The target is a DUF3168 domain-containing protein.

Target sequence: MIDFLALAERMEEKGCGKCAKDIFVDTLPSDSSTGTVLRSSISGDKIDYELPGFMKATFRLIVRAANHAVGQEMLQKATDSLYIEQPTVVGNMNVRICRPITSPMVFPLSNGNLREFSVNMRIIYDEISSEEENNSISTTKIKRRKNGK

Starting antibody Fv, heavy chain (HC) and light chain (LC), each numbered sequentially: VH: DVQLQESGPSLVKPSQTLSLTCSVTGDSVADNLWSWIRKFPGNRLEYMGYVYDEGFIYYNPSLKSRISITRDTSKNQYYLDLNSVTTEDTATYYCANAGFEYWGQGTLVTVSA VL: DIVLTQSPATLSVTPGNSVSLSCRASQSVDTELHWYQQKSHESPRLLIKAASTLASGIPSRFSGSGSGTDFTLSINSVETEDFGMYFCQQSNKLPLTFGGGTKLEIK

Folding the sequences together gives this model.
């Protein structure tokens, strides 16, 4: 399953804002909020038949902003922060590929002159074994509750 | 693989409510913004509005008092209701996703006595 | 509302020739101008998004240019399957609006 919290933490490390303040999973705190959202657009991860043990999934990267130029820049920074084409550990995932598969889409929203800027992202990864986690950090210390809707 | 399909009556009498359903497969109605568009005789296209989250609903001001767009996420459907129709509401009605990459086939609705 | 004016209303062309279709906005739409093809009895088909980005599956003979108020759709070497209606649409401000269309027909 995609570790969205770890992806959000990577975005924060790369300067896309602060988790729970500018970067969110699933929803923003209100309909008038701005920020960046990671959202699943397809139910469930799929096993790659050609590479057993690898998950192939799609998620959406969404920016809500009032200024067109600001929103485009925020989406580009977010996309670049998650761009991966060589094996990289992100949270409990060994990410092989993470990259956009659509060009940016922009849509005006009715509230607050907000605009939604989005791309669909492809991620291919395998999960890190619990044996590797036990060698470095207790798994109970890593478990966190997502901020819900 | 996103597919949209409009359904509903092809004939509606003046002053009645036009009610249409858009059935969505290959994507979730709950997670996206969904639109209604209509095409009049003579090739004029009009954007009618969208439904997204309960707080993000938009209606074209030209239709504001007559239009309602709602959704049922458990059925993966969204709906158009247009009240007090006249013959000028005769059009082909389309449902579409936010980026307009996917459209339904369109359904012709005729308003006549 | 932002009015989009398309010209010409009808364009007759011999297959193999190249054409350009114009769309002008009543106020700036930045690059939020999209192009659609609609053939008889079909739904609109997205060709170009955000002025110049080719939509998935669209042949490279289609291209778009422009920003602000003046936009162009170009078709290099028109093929017989290209005949039909072409619409521009802006997404910079609500309500979203469409142009009146250009009919591309065989000469």
């Amino acid at each position: 399953m995609i570790d969205f919290l770890a992806l959000a933490e990577r975005m924060e490390e790369k300067g896309c804002g602060k988790c729970a303040k500018d970067i969110f999973v699933d929803t923003l705190p209100s309909d008038s909020s701005t920020g960046t959202v990671l959202r699943s657009s397809i139910s469930g991860d799929k096993i790659d038949y050609e590479l057993p043990g690898f998950m192939k999934a799609t998620f959406r990267l969404i920016v809500r902003a009032a200024n067109h130029a600001v929103g485009q820049e925020m989406l580009q920074k977010a996309t670049d922060s998650l761009y991966i084409e060589q094996p990289t550990v992100v949270g409990n995932m060994n990410v092989r590929i993470c990259r956009p598969i659509t060009s940016p889409m922009v849509f005006p929203l009715s509230n607050g002159n907000l605009r939604e800027f989005s791309v669909n992202m492809r991620i291919i990864y395998d999960e890190i074994s619990s044996e590797e986690e036990n060698n470095s950090i207790s798994t109970t210390k890593i478990k966190r509750r997502k901020n819900g809707k | 693989d996103v597919q949209l399909q409009e359904s509903g009556p092809s004939l509606v009498k003046p002053s009645q409510t036009l009610s249409l359903t858009c059935s969505v497969t290959g994507d979730s109605v709950a997670d996206n913004l969904w639109s209604w568009i209509r095409k009049f005789p003579g090739n004029r296209l009009e954007y009618m509005g969208y439904v997204y989250d309960e707080g993000f609903i938009y209606y074209n001001p030209s239709l504001k008092s007559r239009i309602s767009i709602t959704r049922d996420t458990s059925k993966n459907q969204y709906y158009l209701d247009l009240n007090s129709v006249t013959t000028e509401d005769t059009a082909t009605y389309y449902c579409a996703n936010a980026g307009f990459e996917y459209w339904g086939q369109g359904t012709l609705v005729t308003v006549s006595a | 509302d932002i009015v989009l004016t398309q010209s010409p209303a009808t364009l007759s062309v011999t297959p193999g020739n190249s054409v350009s279709l114009s769309c002008r906005a009543s106020q700036s739409v930045d690059t939020e101008l999209h192009w659609y093809q609609q053939k008889s009895h079909e739904s609109p088909r997205l060709l170009i998004k955000a002025a110049s980005t080719l939509a998935s599956g669209i042949p490279s003979r289609f291209s778009g240019s422009g920003s602000g108020t003046d936009f162009t759709l170009s078709i290099n070497s028109v093929e017989t399957e290209d005949f039909g209606m072409y619409f521009c649409q802006q997404s910079n401000k609500l309500p979203l609006t469409f142009g009146g269309g250009t009919k591309l027909e065989i000469k």

All structures and outcomes here come from computation, not measurement.

## Design 1: HC N32F+I57P

HC Asn32 in CDR-H1 hydrogen-bonds to target Arg60, and the backbone of HC Ile57 in CDR-H2 bonds to target Ser110. Evaluated together, the replacements are predicted to hurt binding badly.

The phenylalanine lies against target Arg60 and Met105, the proline only grazes Ser110, and the pose shifts, costing hydrogen bonds to Arg39. Phenylalanine lacks a polar side chain and proline a backbone NH, so either could be responsible. The start remains the running best.

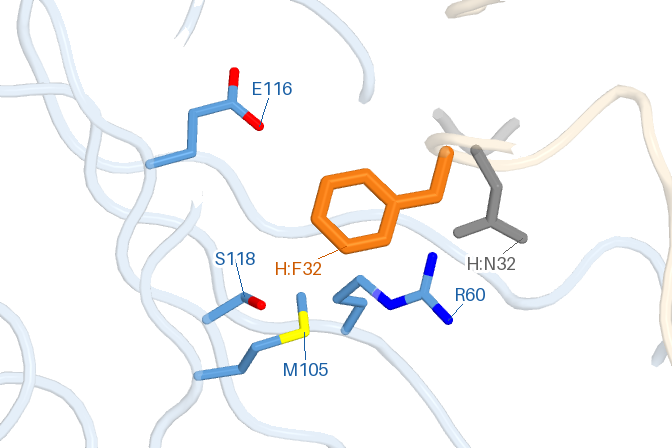
HC N32F near target Arg60, Met105, Glu116 and Ser118, with the old side chain gray, the new one orange and target residues blue. Here and below, any dashes link polar atoms that lie close in one sampled model; the text goes by what most predictions agree on, which may be fewer bonds.

## Design 2: HC A98E

HC Ala98 in CDR-H3 lightly brushes target Met105 and Phe107. If it becomes glutamate, the complex is expected to form less readily.

The glutamate packs against both and forms a salt bridge with target Arg60, but also approaches Glu116, while HC Tyr52 loses its bond to target Arg64. Repulsion and the cost of partly burying a charge may outweigh the salt bridge. Alanine stays.

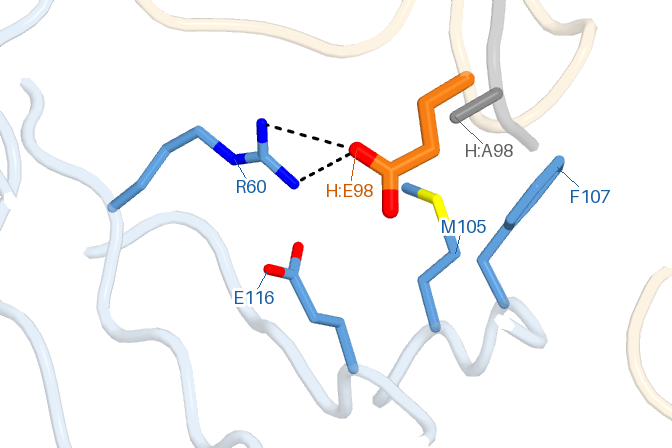
HC A98E with target Arg60, Met105, Phe107 and Glu116.

## Design 3: HC F56H

HC Phe56 in CDR-H2 rests against target Asp31, Arg64, Leu109, Asn111 and Leu114. With histidine here, predicted affinity improves over the running best.

The histidine makes only faint contact with target Arg64, and HC Tyr52 loses its bond to that residue. However, HC Asp53 gains salt bridges to target Arg39 and Arg64. A smaller, more polar ring may let the loop settle where these charges can pair. HC F56H is carried forward.

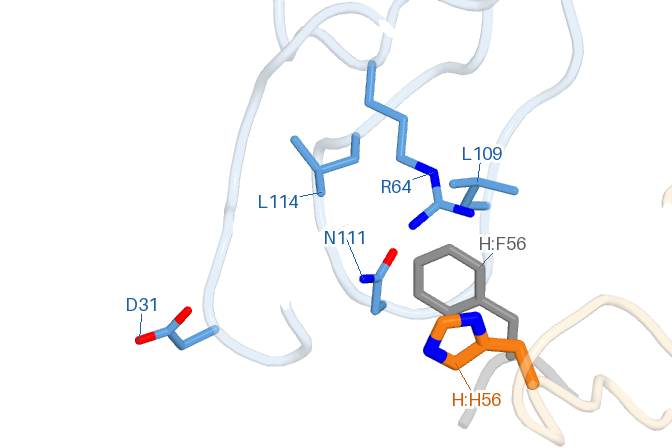
HC F56H with target Asp31, Arg64, Leu109, Asn111 and Leu114.

## Design 4: LC S91R

LC Ser91 in CDR-L3 sits at the fringe of target Val106, Pro108 and Arg115. Introducing arginine gives essentially no shift in predicted binding.

The arginine hydrogen-bonds to the backbone of target Val106 and lies against Phe107. These gains may only repay the cost of confining a long, charged side chain. The running best keeps serine.

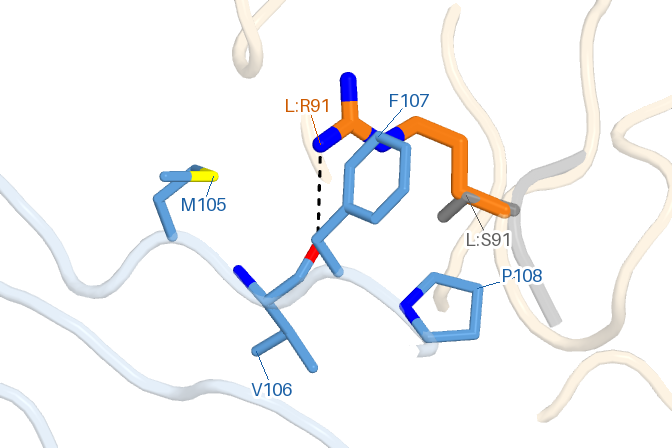
LC S91R with target Met105, Val106, Phe107 and Pro108.

## Design 5: HC Y52E + LC N92K

HC Tyr52 in CDR-H2 packs against target Leu109 and Glu116 and hydrogen-bonds to the latter. LC Asn92 in CDR-L3 hydrogen-bonds to target Arg115. Evaluated as a pair, the replacements greatly hurt modelled binding.

No reliable binding arrangement emerges, so new contacts cannot be read. In the earlier pose, the glutamate would lie near target Glu116 and the lysine near Arg115. Repulsion at either site, or loss of the tyrosine ring, could explain the result. Neither replacement is kept.

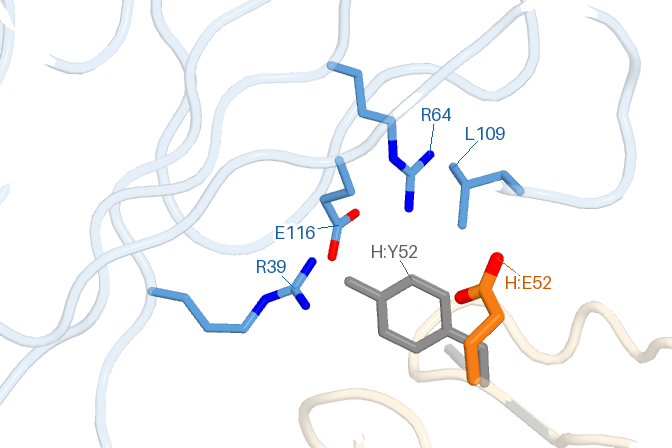
HC Y52E laid onto the earlier design's pose, with target Arg39, Arg64, Leu109 and Glu116.

## Design 6: HC L33R + LC N92E

HC Leu33 in CDR-H1 leans on target Phe107, while LC Asn92 bonds to target Arg115 through both backbone and side chain. With these replacements, the complex is predicted to form more readily.

The arginine keeps the Phe107 contact and forms a salt bridge with target Glu116, despite the nearby positive charge of Arg60. The glutamate pairs with target Arg115 and hydrogen-bonds to His68. HC Asp31 also moves from target Arg39 to Ser41 and Ile42. Complementary charge is a plausible cause, though neither replacement can be credited alone. Both join the running best.

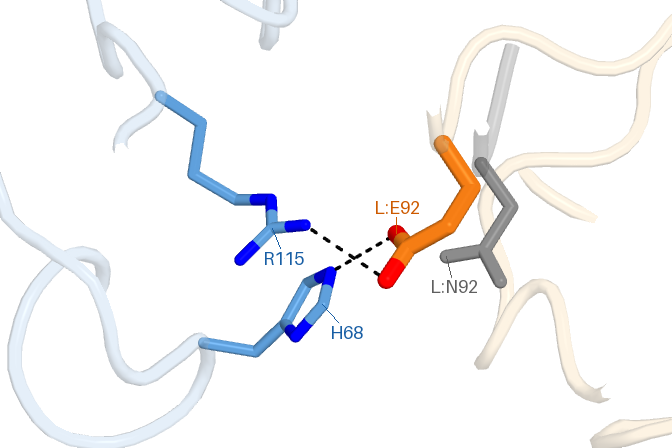
LC N92E with target His68 and Arg115.

## Design 7: HC Y50L

HC Tyr50 in CDR-H2 packs against target Phe107. With leucine in its place, predicted affinity falls far below that of the running best.

Leucine still touches Phe107, but its neighbors rearrange. HC Tyr52 leaves target Arg39 for Phe107 and the Pro108 backbone, and HC Asn32 loses target Arg60, which now bonds to the backbone of HC Asp31. The broad tyrosine ring probably helps position the surrounding residues, and it stays.

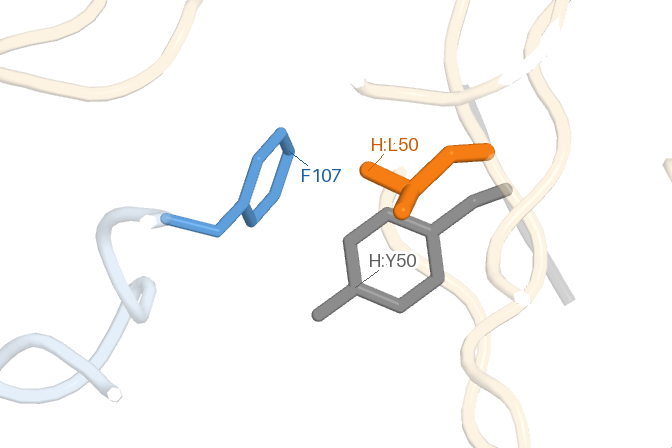
HC Y50L with target Phe107.

## Design 8: HC N32H + LC E92N

HC Asn32 packs against and hydrogen-bonds to target Arg60, while LC Glu92 engages target His68 and Arg115. Introducing histidine and restoring the original asparagine, respectively, brings a steep decline in predicted binding.

The histidine still touches target Arg60 but bonds to Asn120 instead. The asparagine offers target Arg115 only a neutral hydrogen bond, and LC Glu32 takes over the bond to target His68. Losing the Arg60 bond, the salt bridge or both may be the cause. The pair is dropped.

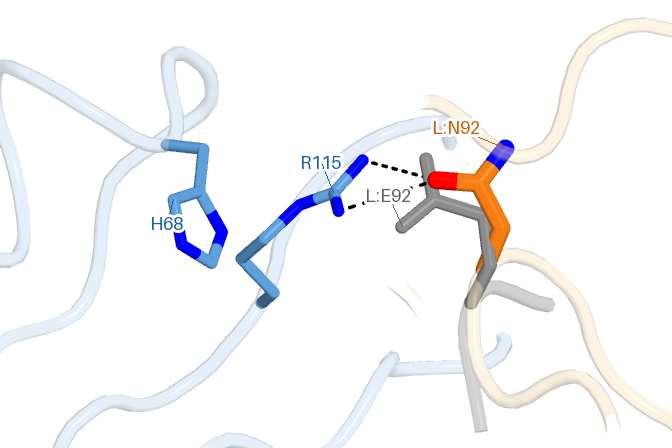
LC E92N with target His68 and Arg115.

## Design 9: LC E92D+L94P

In CDR-L3, LC Glu92 reaches target His68 and Arg115, and LC Leu94 covers target Pro108 and Leu109. On evaluation, these replacements severely hurt computed binding.

The complex has no dependable pose. Aspartate keeps the charge but may be too short to reach both partners, while proline could distort the loop and reduce hydrophobic contact. Their effects cannot be separated, and neither is retained.

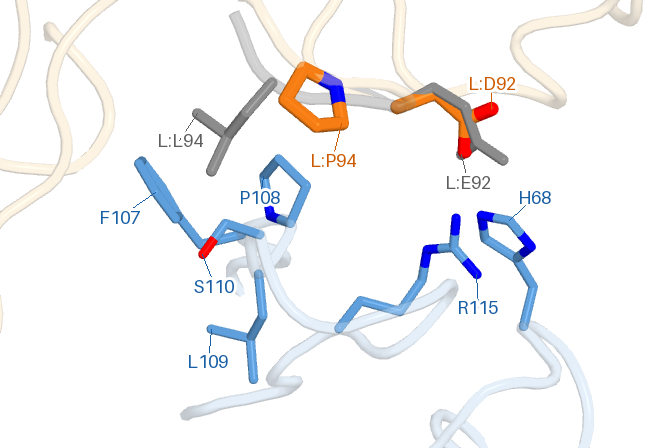
LC E92D+L94P laid onto the earlier design's pose, with target His68, Phe107, Pro108, Leu109, Ser110 and Arg115.

## Design 10: LC E32T

LC Glu32 in CDR-L1 lies against target Val106. If it becomes threonine, the complex is expected to form about as readily.

Threonine preserves that contact, suggesting that modest packing matters more here than negative charge. The running best is unchanged.

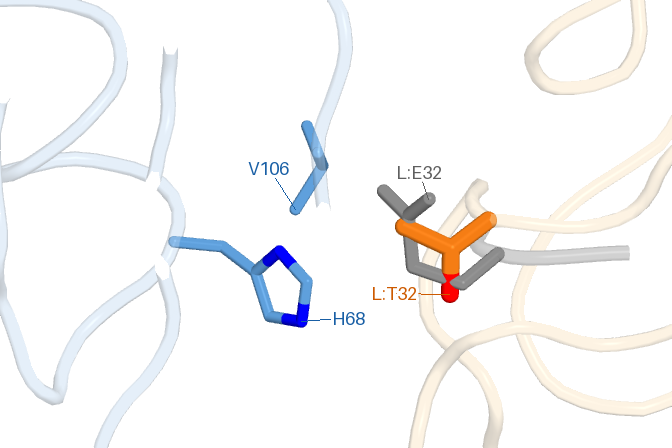
LC E32T with target His68 and Val106.

## Design 11: HC A98P

HC Ala98 now packs against target Met105. With proline, predicted affinity stays close to that of the running best.

Proline makes no persistent target contact, while LC Leu94 picks up target Phe107. The Met105 contact seems dispensable, and a compact, uncharged residue appears easier to accommodate than the earlier glutamate. Alanine is kept.

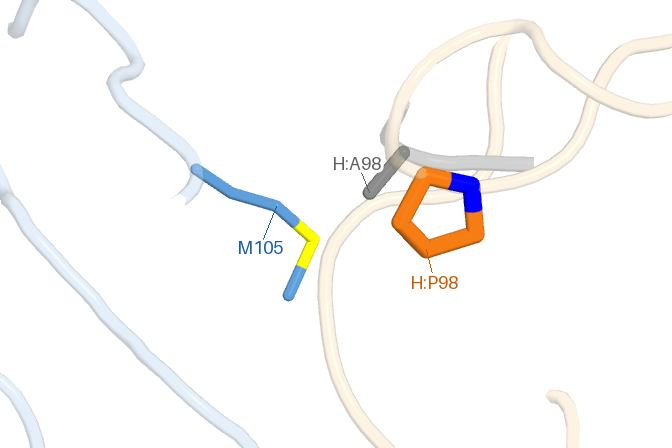
HC A98P with target Met105.

## Design 12: LC L96V

LC Leu96 in CDR-L3 spans target Phe107 and Pro108. Introducing valine produces a large decline in modelled binding.

Valine holds Phe107 but no longer reaches Pro108. HC Asp31 also loses its bond to the target Ile42 backbone, and HC Ala98 loses target Met105. The shorter side chain probably underfills this hydrophobic patch and loosens the wider fit. Leucine stays.

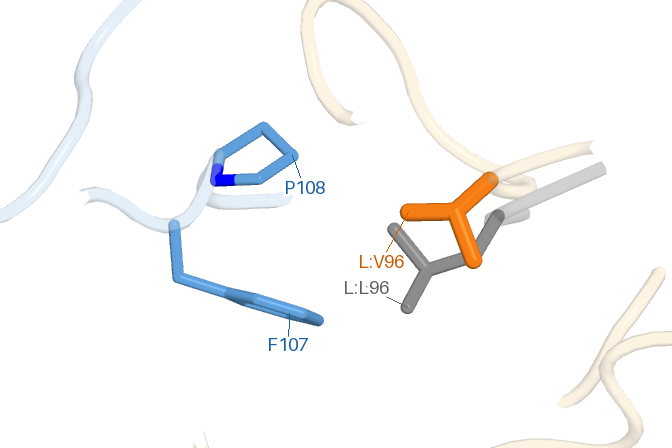
LC L96V with target Phe107 and Pro108.

## Design 13: HC N32A + LC D30N

HC Asn32 hydrogen-bonds to target Arg60, and LC Asp30 in CDR-L1 rests on target His68. Evaluated together, the replacements hurt predicted binding.

The new asparagine keeps the His68 contact, but alanine scarcely reaches Arg60, which gains a bond to the HC Asp31 backbone. The lost side-chain bond is a likely cause, although removing the LC charge could contribute. Neither replacement is carried forward.

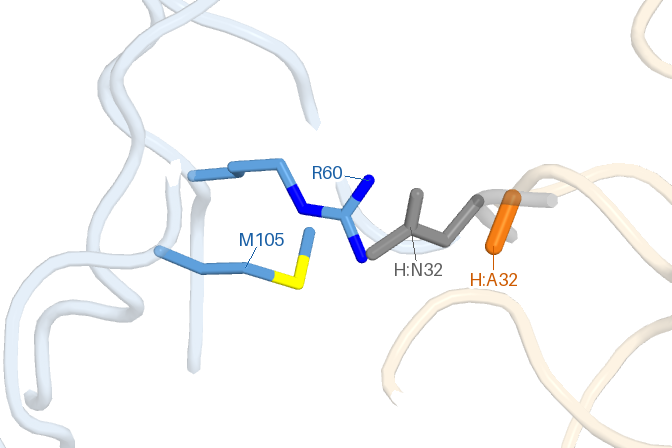
HC N32A with target Arg60 and Met105.

## Design 14: LC S91R

LC Ser91 only skims target Val106 and Pro108 in the running best, which has gained HC L33R + LC N92E since Design 4. With arginine here, the complex is predicted to form more readily.

The arginine merely grazes target Pro108, so its contacts do not explain the gain. An indirect effect involving the neighboring LC Glu92 is possible. The replacement is kept.

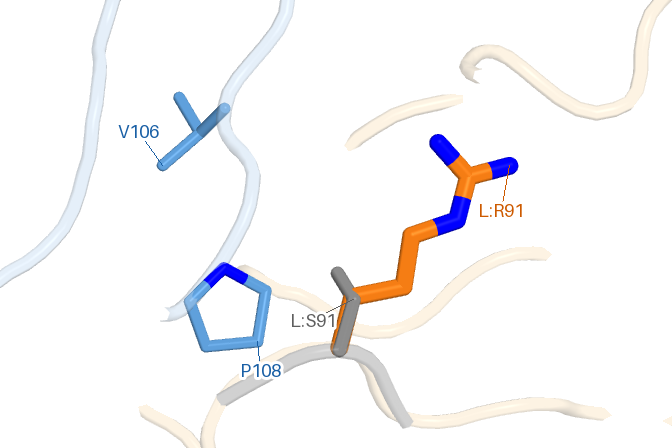
LC S91R with target Val106 and Pro108.

## The overall best design

Design 14 is the best overall, combining HC L33R+F56H with LC S91R+N92E. Its modelled interface is confident, and its predicted binding is far better than at the start.

Final sequences: VH: DVQLQESGPSLVKPSQTLSLTCSVTGDSVADNRWSWIRKFPGNRLEYMGYVYDEGHIYYNPSLKSRISITRDTSKNQYYLDLNSVTTEDTATYYCANAGFEYWGQGTLVTVSA VL: DIVLTQSPATLSVTPGNSVSLSCRASQSVDTELHWYQQKSHESPRLLIKAASTLASGIPSRFSGSGSGTDFTLSINSVETEDFGMYFCQQREKLPLTFGGGTKLEIK

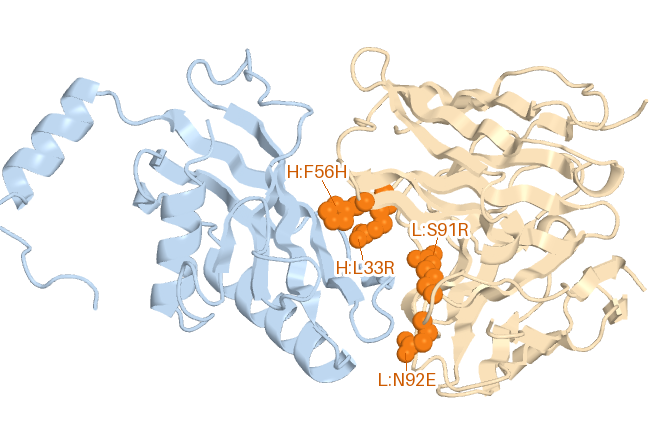
The whole final complex, with the target pale blue, the binder pale orange and side chains that differ from the start as orange spheres.

## What this target wants

The predictions favor full hydrophobic coverage of target Phe107, Pro108 and Leu109. HC Tyr50 and Phe100 meet Phe107, while LC Leu94 and Leu96 extend along the patch. Leucine at HC 50 and valine at LC 96 both fare poorly, so shape appears to matter as well as hydrophobicity.

Around this patch, the predictions favor matched charges: HC Arg33 with target Glu116, HC Asp53 with target Arg39, and LC Glu92 with target Arg115 and His68. Hydrogen bonds link HC Asp31 to target Ser41 and Ile42, HC Asn32 to target Arg60, HC Tyr52 to target Arg39, and LC Lys49 to target Ser103. Histidine is preferred to phenylalanine at HC 56, and arginine at LC 91 helps only in the later background. LC 32 tolerates threonine, and HC 98 tolerates proline.

The predictions disfavor glutamate at HC 98, close to target Glu116. They also suggest caution in replacing HC Asn32, HC Tyr52 or LC Glu92, or placing proline at HC 57 or LC 94, though that evidence comes only from paired replacements.